Substitutions in a nanobody directed at a DUF1579 domain-containing protein

The target is a bacterial DUF1579 domain-containing protein: MEIMNLSSSLAGHWRGTYRLILNWLPDPDFISDSDLSVKSVANGKFLVLDYDWQHEGASQDGLLLIGNVNKAQELTASWVDSWGMSGKIMNCNGTISQDGYISLLGAYEVPDHPDWGWRTEIHCPTADTLKITMYNISPEGEESLAVDSSYTRVNRTNDELTPEK

The starting binder is a nanobody, numbered sequentially along its chain: QVQLQESGGGLVQAGGSLRLSCAASGTIIVNKNMGWYRQAPGKEREFVAAILFNGFTYYADSVKGRFTISRDNAKNTVYLQMNSLKPEDTAVYYCAVPRSTRSSTRDLFYWGQGTQVTVSS

The two are predicted to dock like this:
Amino acid sequence: MEIMNLSSSLAGHWRGTYRLILNWLPDPDFISDSDLSVKSVANGKFLVLDYDWQHEGASQDGLLLIGNVNKAQELTASWVDSWGMSGKIMNCNGTISQDGYISLLGAYEVPDHPDWGWRTEIHCPTADTLKITMYNISPEGEESLAVDSSYTRVNRTNDELTPEK
Amino acid sequence: QVQLQESGGGLVQAGGSLRLSCAASGTIIVNKNMGWYRQAPGKEREFVAAILFNGFTYYADSVKGRFTISRDNAKNTVYLQMNSLKPEDTAVYYCAVPRSTRSSTRDLFYWGQGTQVTVSS
Repeated sequence: MEIMNLSSSLAGHWRGTYRLILNWLPDPDFISDSDLSVKSVANGKFLVLDYDWQHEGASQDGLLLIGNVNKAQELTASWVDSWGMSGKIMNCNGTISQDGYISLLGAYEVPDHPDWGWRTEIHCPTADTLKITMYNISPEGEESLAVDSSYTRVNRTNDELTPEK
Repeated sequence: QVQLQESGGGLVQAGGSLRLSCAASGTIIVNKNMGWYRQAPGKEREFVAAILFNGFTYYADSVKGRFTISRDNAKNTVYLQMNSLKPEDTAVYYCAVPRSTRSSTRDLFYWGQGTQVTVSS
């Protein structure tokens, strides 16, 4: 089964865009440049996805730790992002589909309201492209796209020896 | 537990000014997204202005240049300064706070009870 090697498929350096969607604003799309680093850690049991982005020029970053990647049955994950003032970690559980989609489902507490779901999907449409999408999920199951990021793989043989600071 | 109380509405002549206030309790607003919405009779509630946790402000095109959103951290209060008012600005104005910074929809807001603004010609 060739689809069980998530580390080989995802590991590396990626460059692209991070799109934050705030649908309650008149111009809801906030698009910025994003670097994504994917590393295999702890003897291949985990992947770390470490990315940056910006809002109105101010630096933002996030980190997604995915476990059980060497077994590819049931994935676990923890996600943090600098957006907002909360220091809470989102814990997620997930699977990989037959199409190679990673789907991670977490939840977050909403004060004085039932918890909402948050779904993160990761896939490579090609060997050199990677997409991350994230969805708000109402308690009734209605989904709304919240983050839409697209990347291309950065090749180590490219002679761009001075990457952007 | 979060309570939002709007004030400052009333009757004003076209061309006049009003300053709306939204006092918050049960949360500290200094590092939260805050918004103003309005609803005229028979119409949907519409976005007016927002101030994000990081201080950036956004306005509906219909109010840009006339309205200013601001925040007083010491009073835990957000304001909407409304200048050059038009009859079209007549509406109930609602203060809103997204319950989470991950919110991408209005369904995740705390809402105030509203304050009436009436602009006469």

All structures and effects on binding described here are computed predictions, and none comes from a laboratory measurement.

The Asn54Ser mutant is predicted to leave the binder less able to bind than the starting design, the initial baseline. In CDR2, Asn54 hydrogen-bonds to target His55, whereas the shorter serine bonds to target Glu56. Binder Phe56 also leaves the histidine, so reduced contact there may explain the loss.

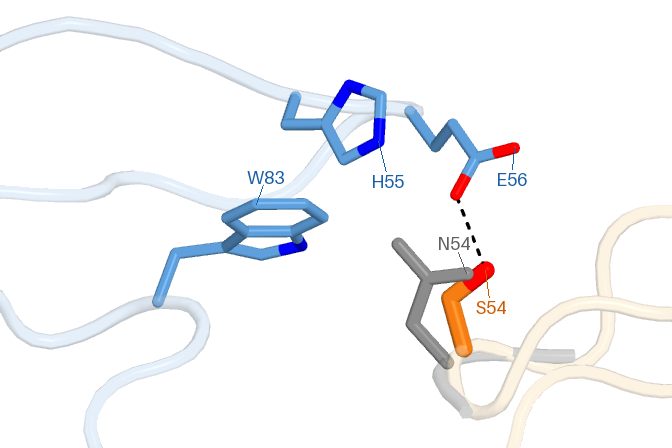
Asn54Ser, with the old side chain in gray, the new in orange, and target His55, Glu56 and Trp83 in blue. Here and below, any dashes link polar atoms that lie close in one sampled model; the text follows the consensus of the predictions, so the two can differ.

Asn33Asp with Arg102Leu is expected to render the binder more potent than the baseline. Position 33 in CDR1 rests against target Trp24 either way. In CDR3, Leu102 keeps arginine's contacts with target Tyr108 and Trp118 and its backbone hydrogen bond to Asn136, while trading Trp79 for Met85. Leucine plausibly suits this nonpolar patch better than a charged residue, although neither substitution is tested alone. Both enter the baseline.

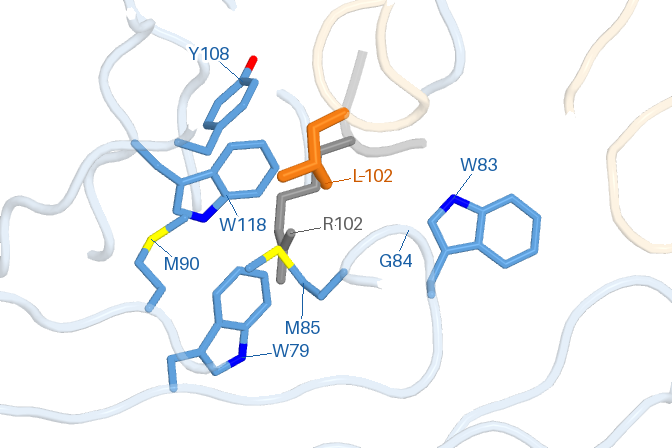
Arg102Leu among target Trp79, Met85, Tyr108 and Trp118.

In comparison to the baseline, the binder carrying Leu52Val and Thr101Gln shows a large loss of predicted affinity. Leu52 in CDR2 reaches target Trp24 and Trp83, but the shorter valine holds neither. Gln101 in CDR3 retains target Trp83 and gives up Gly84. Lost packing against the tryptophans is a likely contributor.

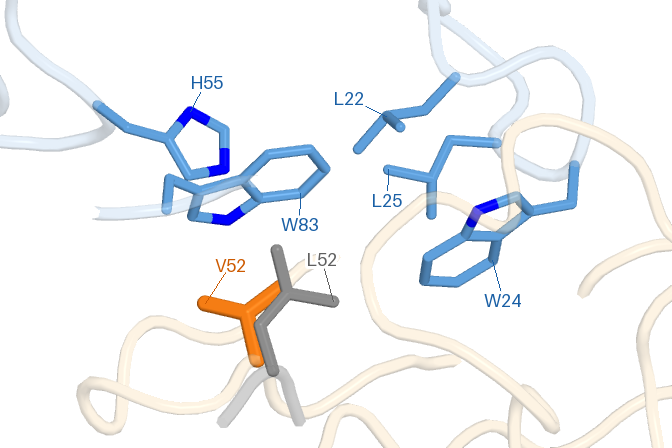
Leu52Val near target Trp24, Leu25 and Trp83.

If the binder receives Gly35Ser, Phe53Leu, Ser104Gly and Tyr110Ser, it is predicted to bind far less strongly. Replacing the two aromatic residues removes packing from position 53 to target Trp83 and a hydrogen bond from position 110 to target Asp112. Gly104 exchanges contact with target Trp24 for a backbone bond to Asn23, and Ser35 only grazes that tryptophan, apparently too little to compensate.

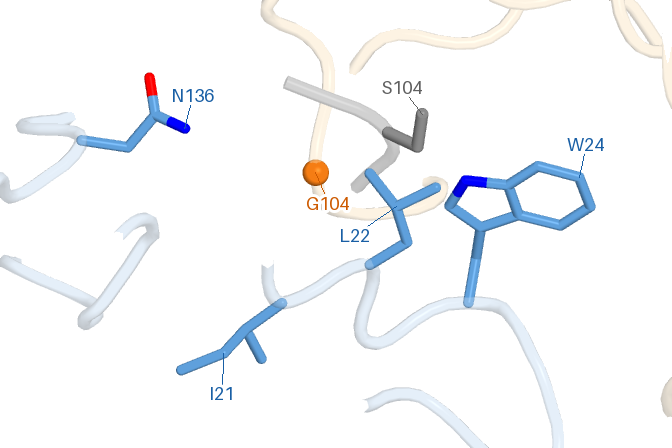
Ser104Gly near target Leu22, Trp24 and Asn136, with the old binder laid onto the new pose.

All told, the Thr101Gly mutant binds far more weakly in the model. Thr101 lies against target Trp83 and Gly84, and glycine removes its side chain and may loosen CDR3. The mutant cannot be placed reliably on the target, so its contacts offer no explanation.

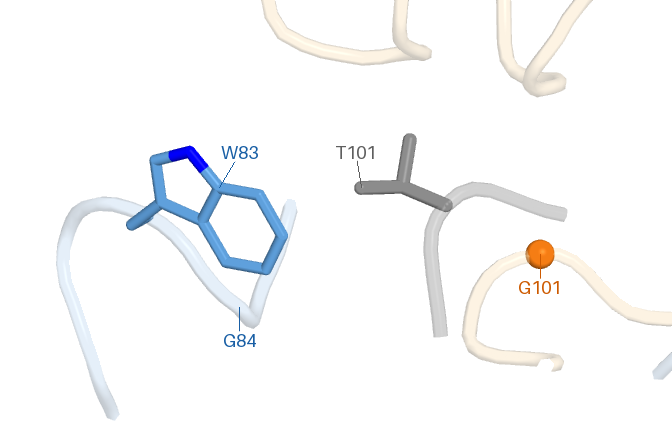
Thr101Gly beside target Trp83 and Gly84.

The mutant combining Tyr58His and Arg99Leu is predicted to be less able to bind. In CDR2, His58 preserves tyrosine's packing with target Leu25 and Phe30 and its hydrogen bond to Glu56, but not the bond to His55. In CDR3, Leu99 keeps target Val110 and adds His113, yet cannot reproduce arginine's bond to the Asp112 backbone. Either polar loss could matter.

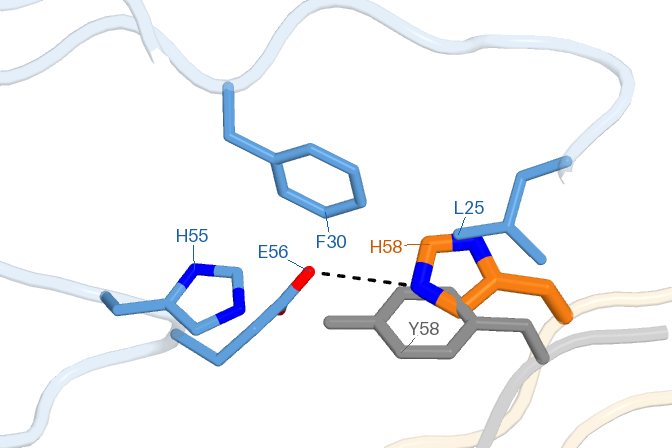
Tyr58His with target Leu25, Phe30, His55 and Glu56.

Tyr58Trp, Pro98Val, Phe109Leu and Tyr110Met together are expected to render the binder far less potent. Trp58 lies against target Asp27 and Phe30 without tyrosine's hydrogen bonds to His55 and Glu56, and Met110 loses the bond to target Asp112. Val98 and Leu109 still meet target Trp24, which points tentatively to the missing tyrosines.

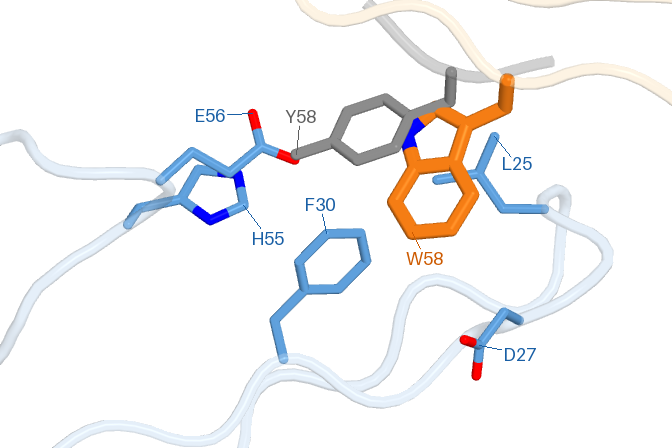
Tyr58Trp with target Asp27, Phe30, His55 and Glu56.

Relative to the baseline, the binder carrying Asp33Gly, Phe56Thr, Tyr59Leu and Ser103Pro shows a loss of computed affinity. Position 103 in CDR3 moves from target Tyr108 and Trp116 into a nonpolar cluster including Leu20, Leu22 and Trp118. However, Gly33 nearly loses target Trp24, and Thr56 lacks phenylalanine's packing with target His55 and Glu56, while position 59 stays peripheral. The new hydrophobic contacts seem insufficient to offset these losses.

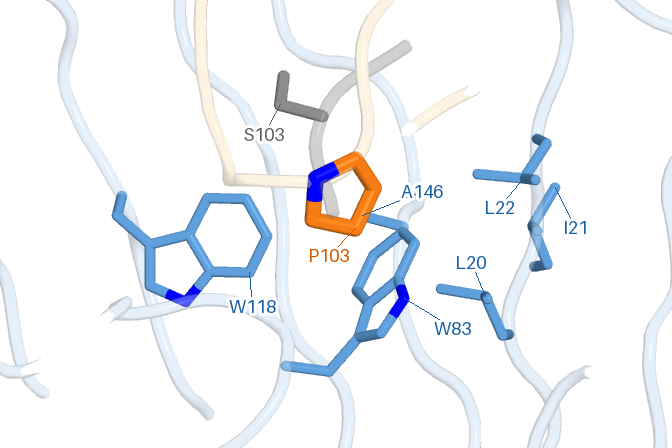
Ser103Pro among target Leu20, Leu22, Trp83 and Trp118, with the old binder laid onto the new pose.

If given Ala50Gly, Tyr58Phe, Leu102Phe and Leu108Ile, the binder is expected to bind less strongly. The pose shifts, and the bulkier Phe102 reaches target Leu22, Trp83 and Ala146 but lacks the backbone bond to Asn136. Phe58 has no hydroxyl for hydrogen bonding, Gly50 scarcely meets target Trp24, and Ile108 leaves target His113 and Trp116. No single cause can be separated.

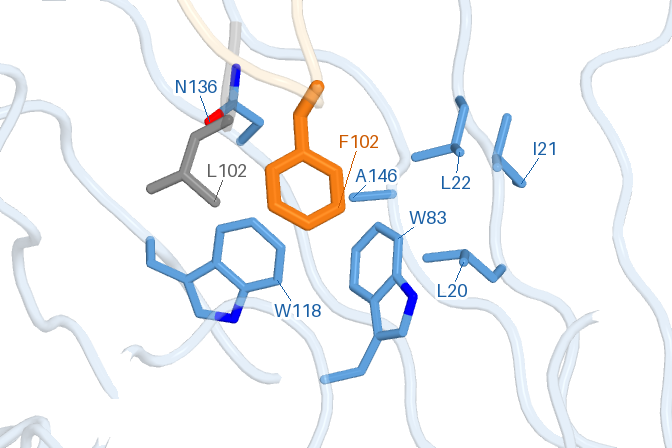
Leu102Phe among target Leu22, Trp83, Trp118 and Asn136, with the old binder laid onto the new pose.

Overall, the Ser100Thr mutant is predicted to bind more strongly. This CDR3 residue touches target Val110 both before and after. Elsewhere, binder Tyr37 gains target Trp24 and binder Leu108 gains target Val110, while Thr101 withdraws from target Trp83 and Gly84. The branched threonine may therefore act by adjusting the loop. It joins Asp33 and Leu102 in the baseline.

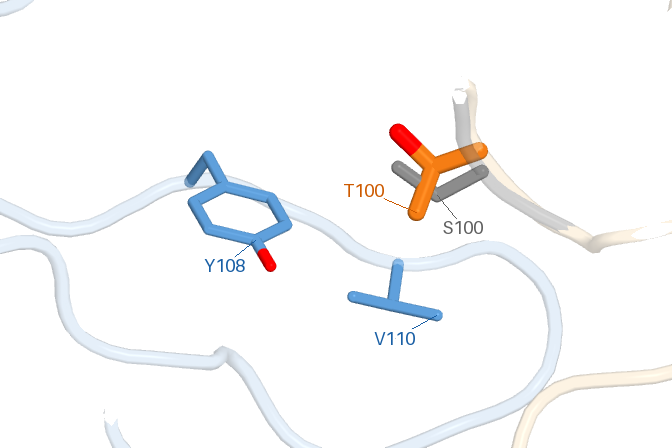
Ser100Thr beside target Tyr108 and Val110.

The mutant with Asn54Leu and Arg99Tyr is modelled as far less able to bind than this baseline. Leu54 gives up the hydrogen bond to target His55 and engages Glu56. Tyr99 bonds to target His113 but loses arginine's bonds to the backbone of Pro111 and Asp112, whose carbonyls probably suit the multiple donors of a guanidinium group.

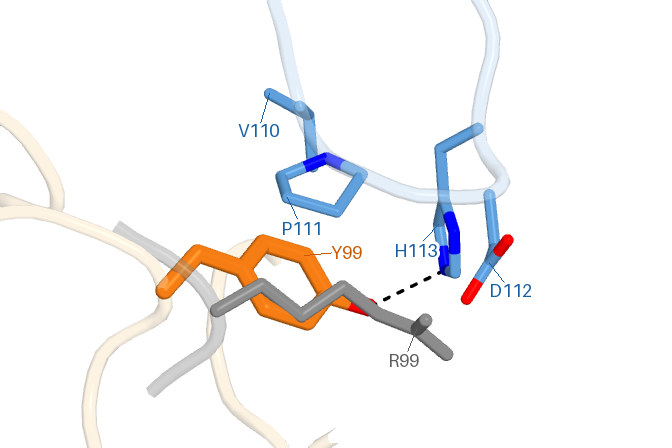
Arg99Tyr with target Val110, Pro111, Asp112 and His113.

Asn54Ser, applied to the present baseline, is expected to render the binder less potent. Serine again abandons target His55 for Glu56, now bonding through both backbone and side chain, while binder Leu52 and Phe53 lose target Trp83. Agreement across two backgrounds suggests that asparagine positions CDR2 better.

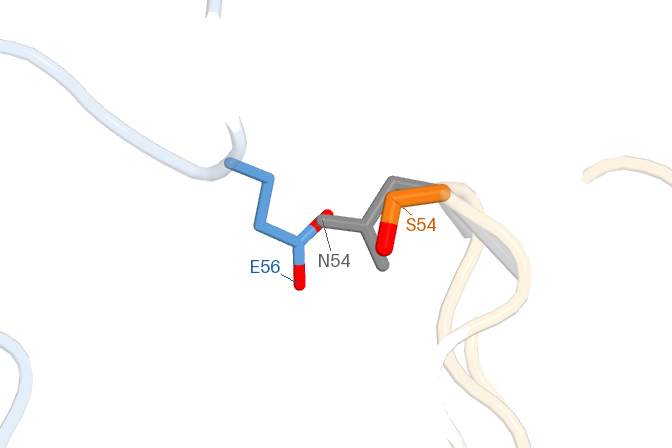
Asn54Ser beside target Glu56, with the old binder laid onto the new pose.

Compared with the baseline, the binder carrying Ala50Ile, Asn54Glu, Phe56Arg and Ser103Tyr shows a large drop in predicted affinity. The larger Ile50 and Tyr103 both lie against target Trp24, while binder Asp33, Tyr37 and Phe47 lose their packing with it, suggesting crowding. Glu54 also places a like charge beside target Glu56, and Arg56 hardly reaches the target.

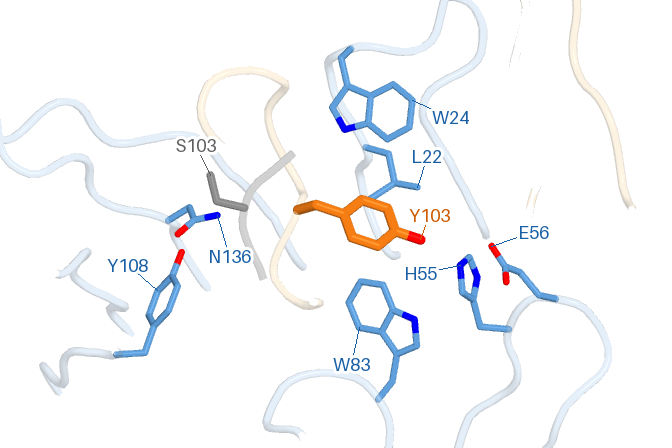
Ser103Tyr near target Leu22, Trp24 and Trp83.

If Thr101Gly is made in the present baseline, the binder is predicted to bind less strongly. Threonine here only brushes target Trp83 and Gly84, and glycine gains a backbone hydrogen bond to that tryptophan, so local contacts do not explain the result. The cost may be indirect, since binder Tyr37 and Phe47 lose their packing with target Trp24.

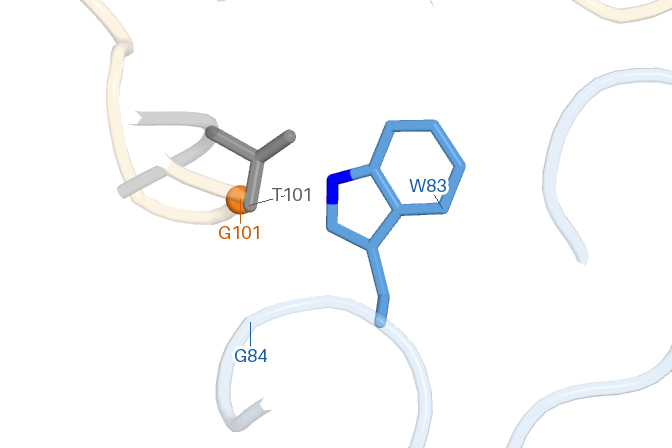
Thr101Gly with target Trp83 and Gly84.

All told, the mutant bearing Pro98Phe, Arg99Phe, Leu102Asn and Thr105Phe is computed to bind far more weakly. These CDR3 substitutions shift the pose. Phe99 cannot make arginine's hydrogen bonds, polar Asn102 retains only target Tyr108 among leucine's partners, and Phe105 leaves target Trp116, although Phe98 stays on target Trp24. The added rings appear to be a poor exchange for the lost contacts.

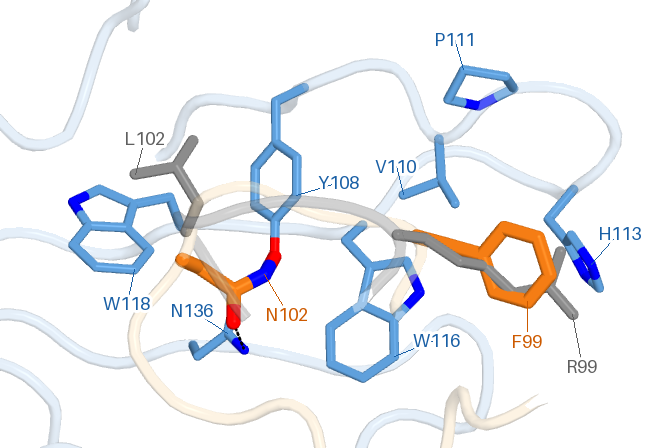
Leu102Asn and Arg99Phe near target Tyr108, Val110, His113 and Trp118.

The mutant combining Leu52Trp, Phe56Gly, Thr101Gly and Ser104Thr is predicted to be better able to bind. The Trp52 indole spans target Leu22, Trp24, Leu25, Phe30, His55 and Glu56, and the residue hydrogen-bonds to the last of these. Gly56 makes no lasting contact but may leave room for the indole to take over phenylalanine's partners. Thr104 exchanges target Trp24 for hydrogen bonds to Asn136 and the Asn23 backbone, plus packing against Ala146. Gly101, unfavorable alone, remains marginal at the interface, and the loss of the bond from binder Asn54 to target His55 is tolerated here. The gain belongs to the combination, and all four substitutions are carried forward.

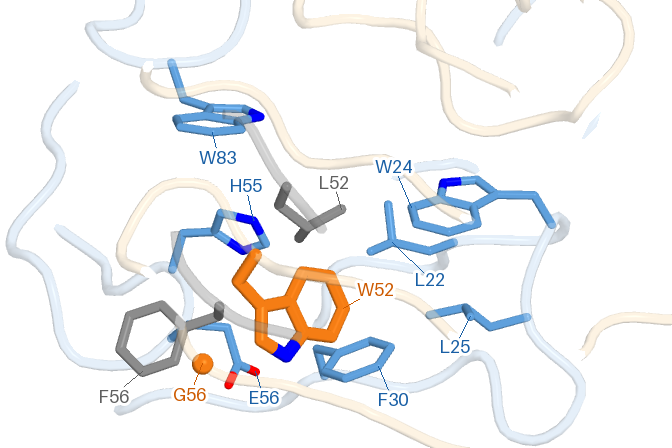
Leu52Trp and Phe56Gly with target Leu22, Trp24, Leu25, Phe30, His55 and Glu56.

Arg99Lys with Leu102Ile is expected to render the binder less potent than this baseline. Lys99 keeps the charge and the contact with target Val110, but loses His113 and the bonds to the Pro111 and Asp112 backbone. Ile102 preserves leucine's contacts except target Trp79. Side-chain geometry thus seems to matter even where chemical class is conserved.

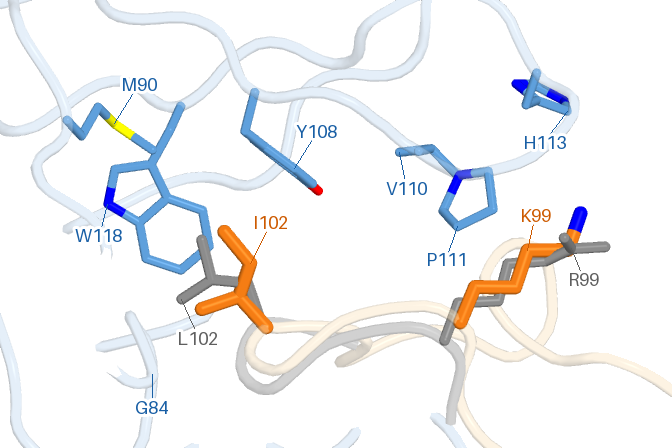
Leu102Ile and Arg99Lys near target Tyr108, Val110, Pro111, His113 and Trp118.

The best design carries Asn33Asp, Leu52Trp, Phe56Gly, Ser100Thr, Thr101Gly, Arg102Leu and Ser104Thr. It is predicted to bind far better than the starting nanobody, with a confidently modelled interface.

Its sequence is: QVQLQESGGGLVQAGGSLRLSCAASGTIIVNKDMGWYRQAPGKEREFVAAIWFNGGTYYADSVKGRFTISRDNAKNTVYLQMNSLKPEDTAVYYCAVPRTGLSTTRDLFYWGQGTQVTVSS

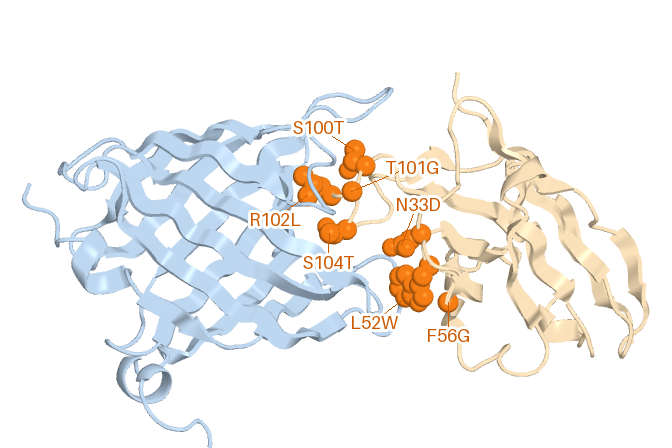
The final complex, with the target in pale blue, the binder in pale orange and side chains that differ from the start as orange spheres.

The predictions favor a binder that covers the target surface around Trp24 and Leu25 without crowding it. On the binder, this means a large aromatic at 52 paired with glycine at 56, a small Ala50, and support from Phe47, Tyr58 and Phe109. Binder Asp33 and Asn54 supply hydrogen bonds to target His55 and Glu56, and Phe53 covers target Trp83. In CDR3, the favored residues are leucine at 102 for the aromatic patch of target Trp79, Tyr108 and Trp118, the donors Arg99 and Tyr110 for target Pro111 and Asp112, and threonines at 100 and 104.

The predictions disfavor serine at 54 and glycine at 101 on its own, as well as combinations that shrink position 52, replace Tyr58, Arg99 or Tyr110, or put a polar, aromatic or beta-branched residue at 102. Among the gains only Ser100Thr is isolated, so the other substitutions are best transferred with their partners.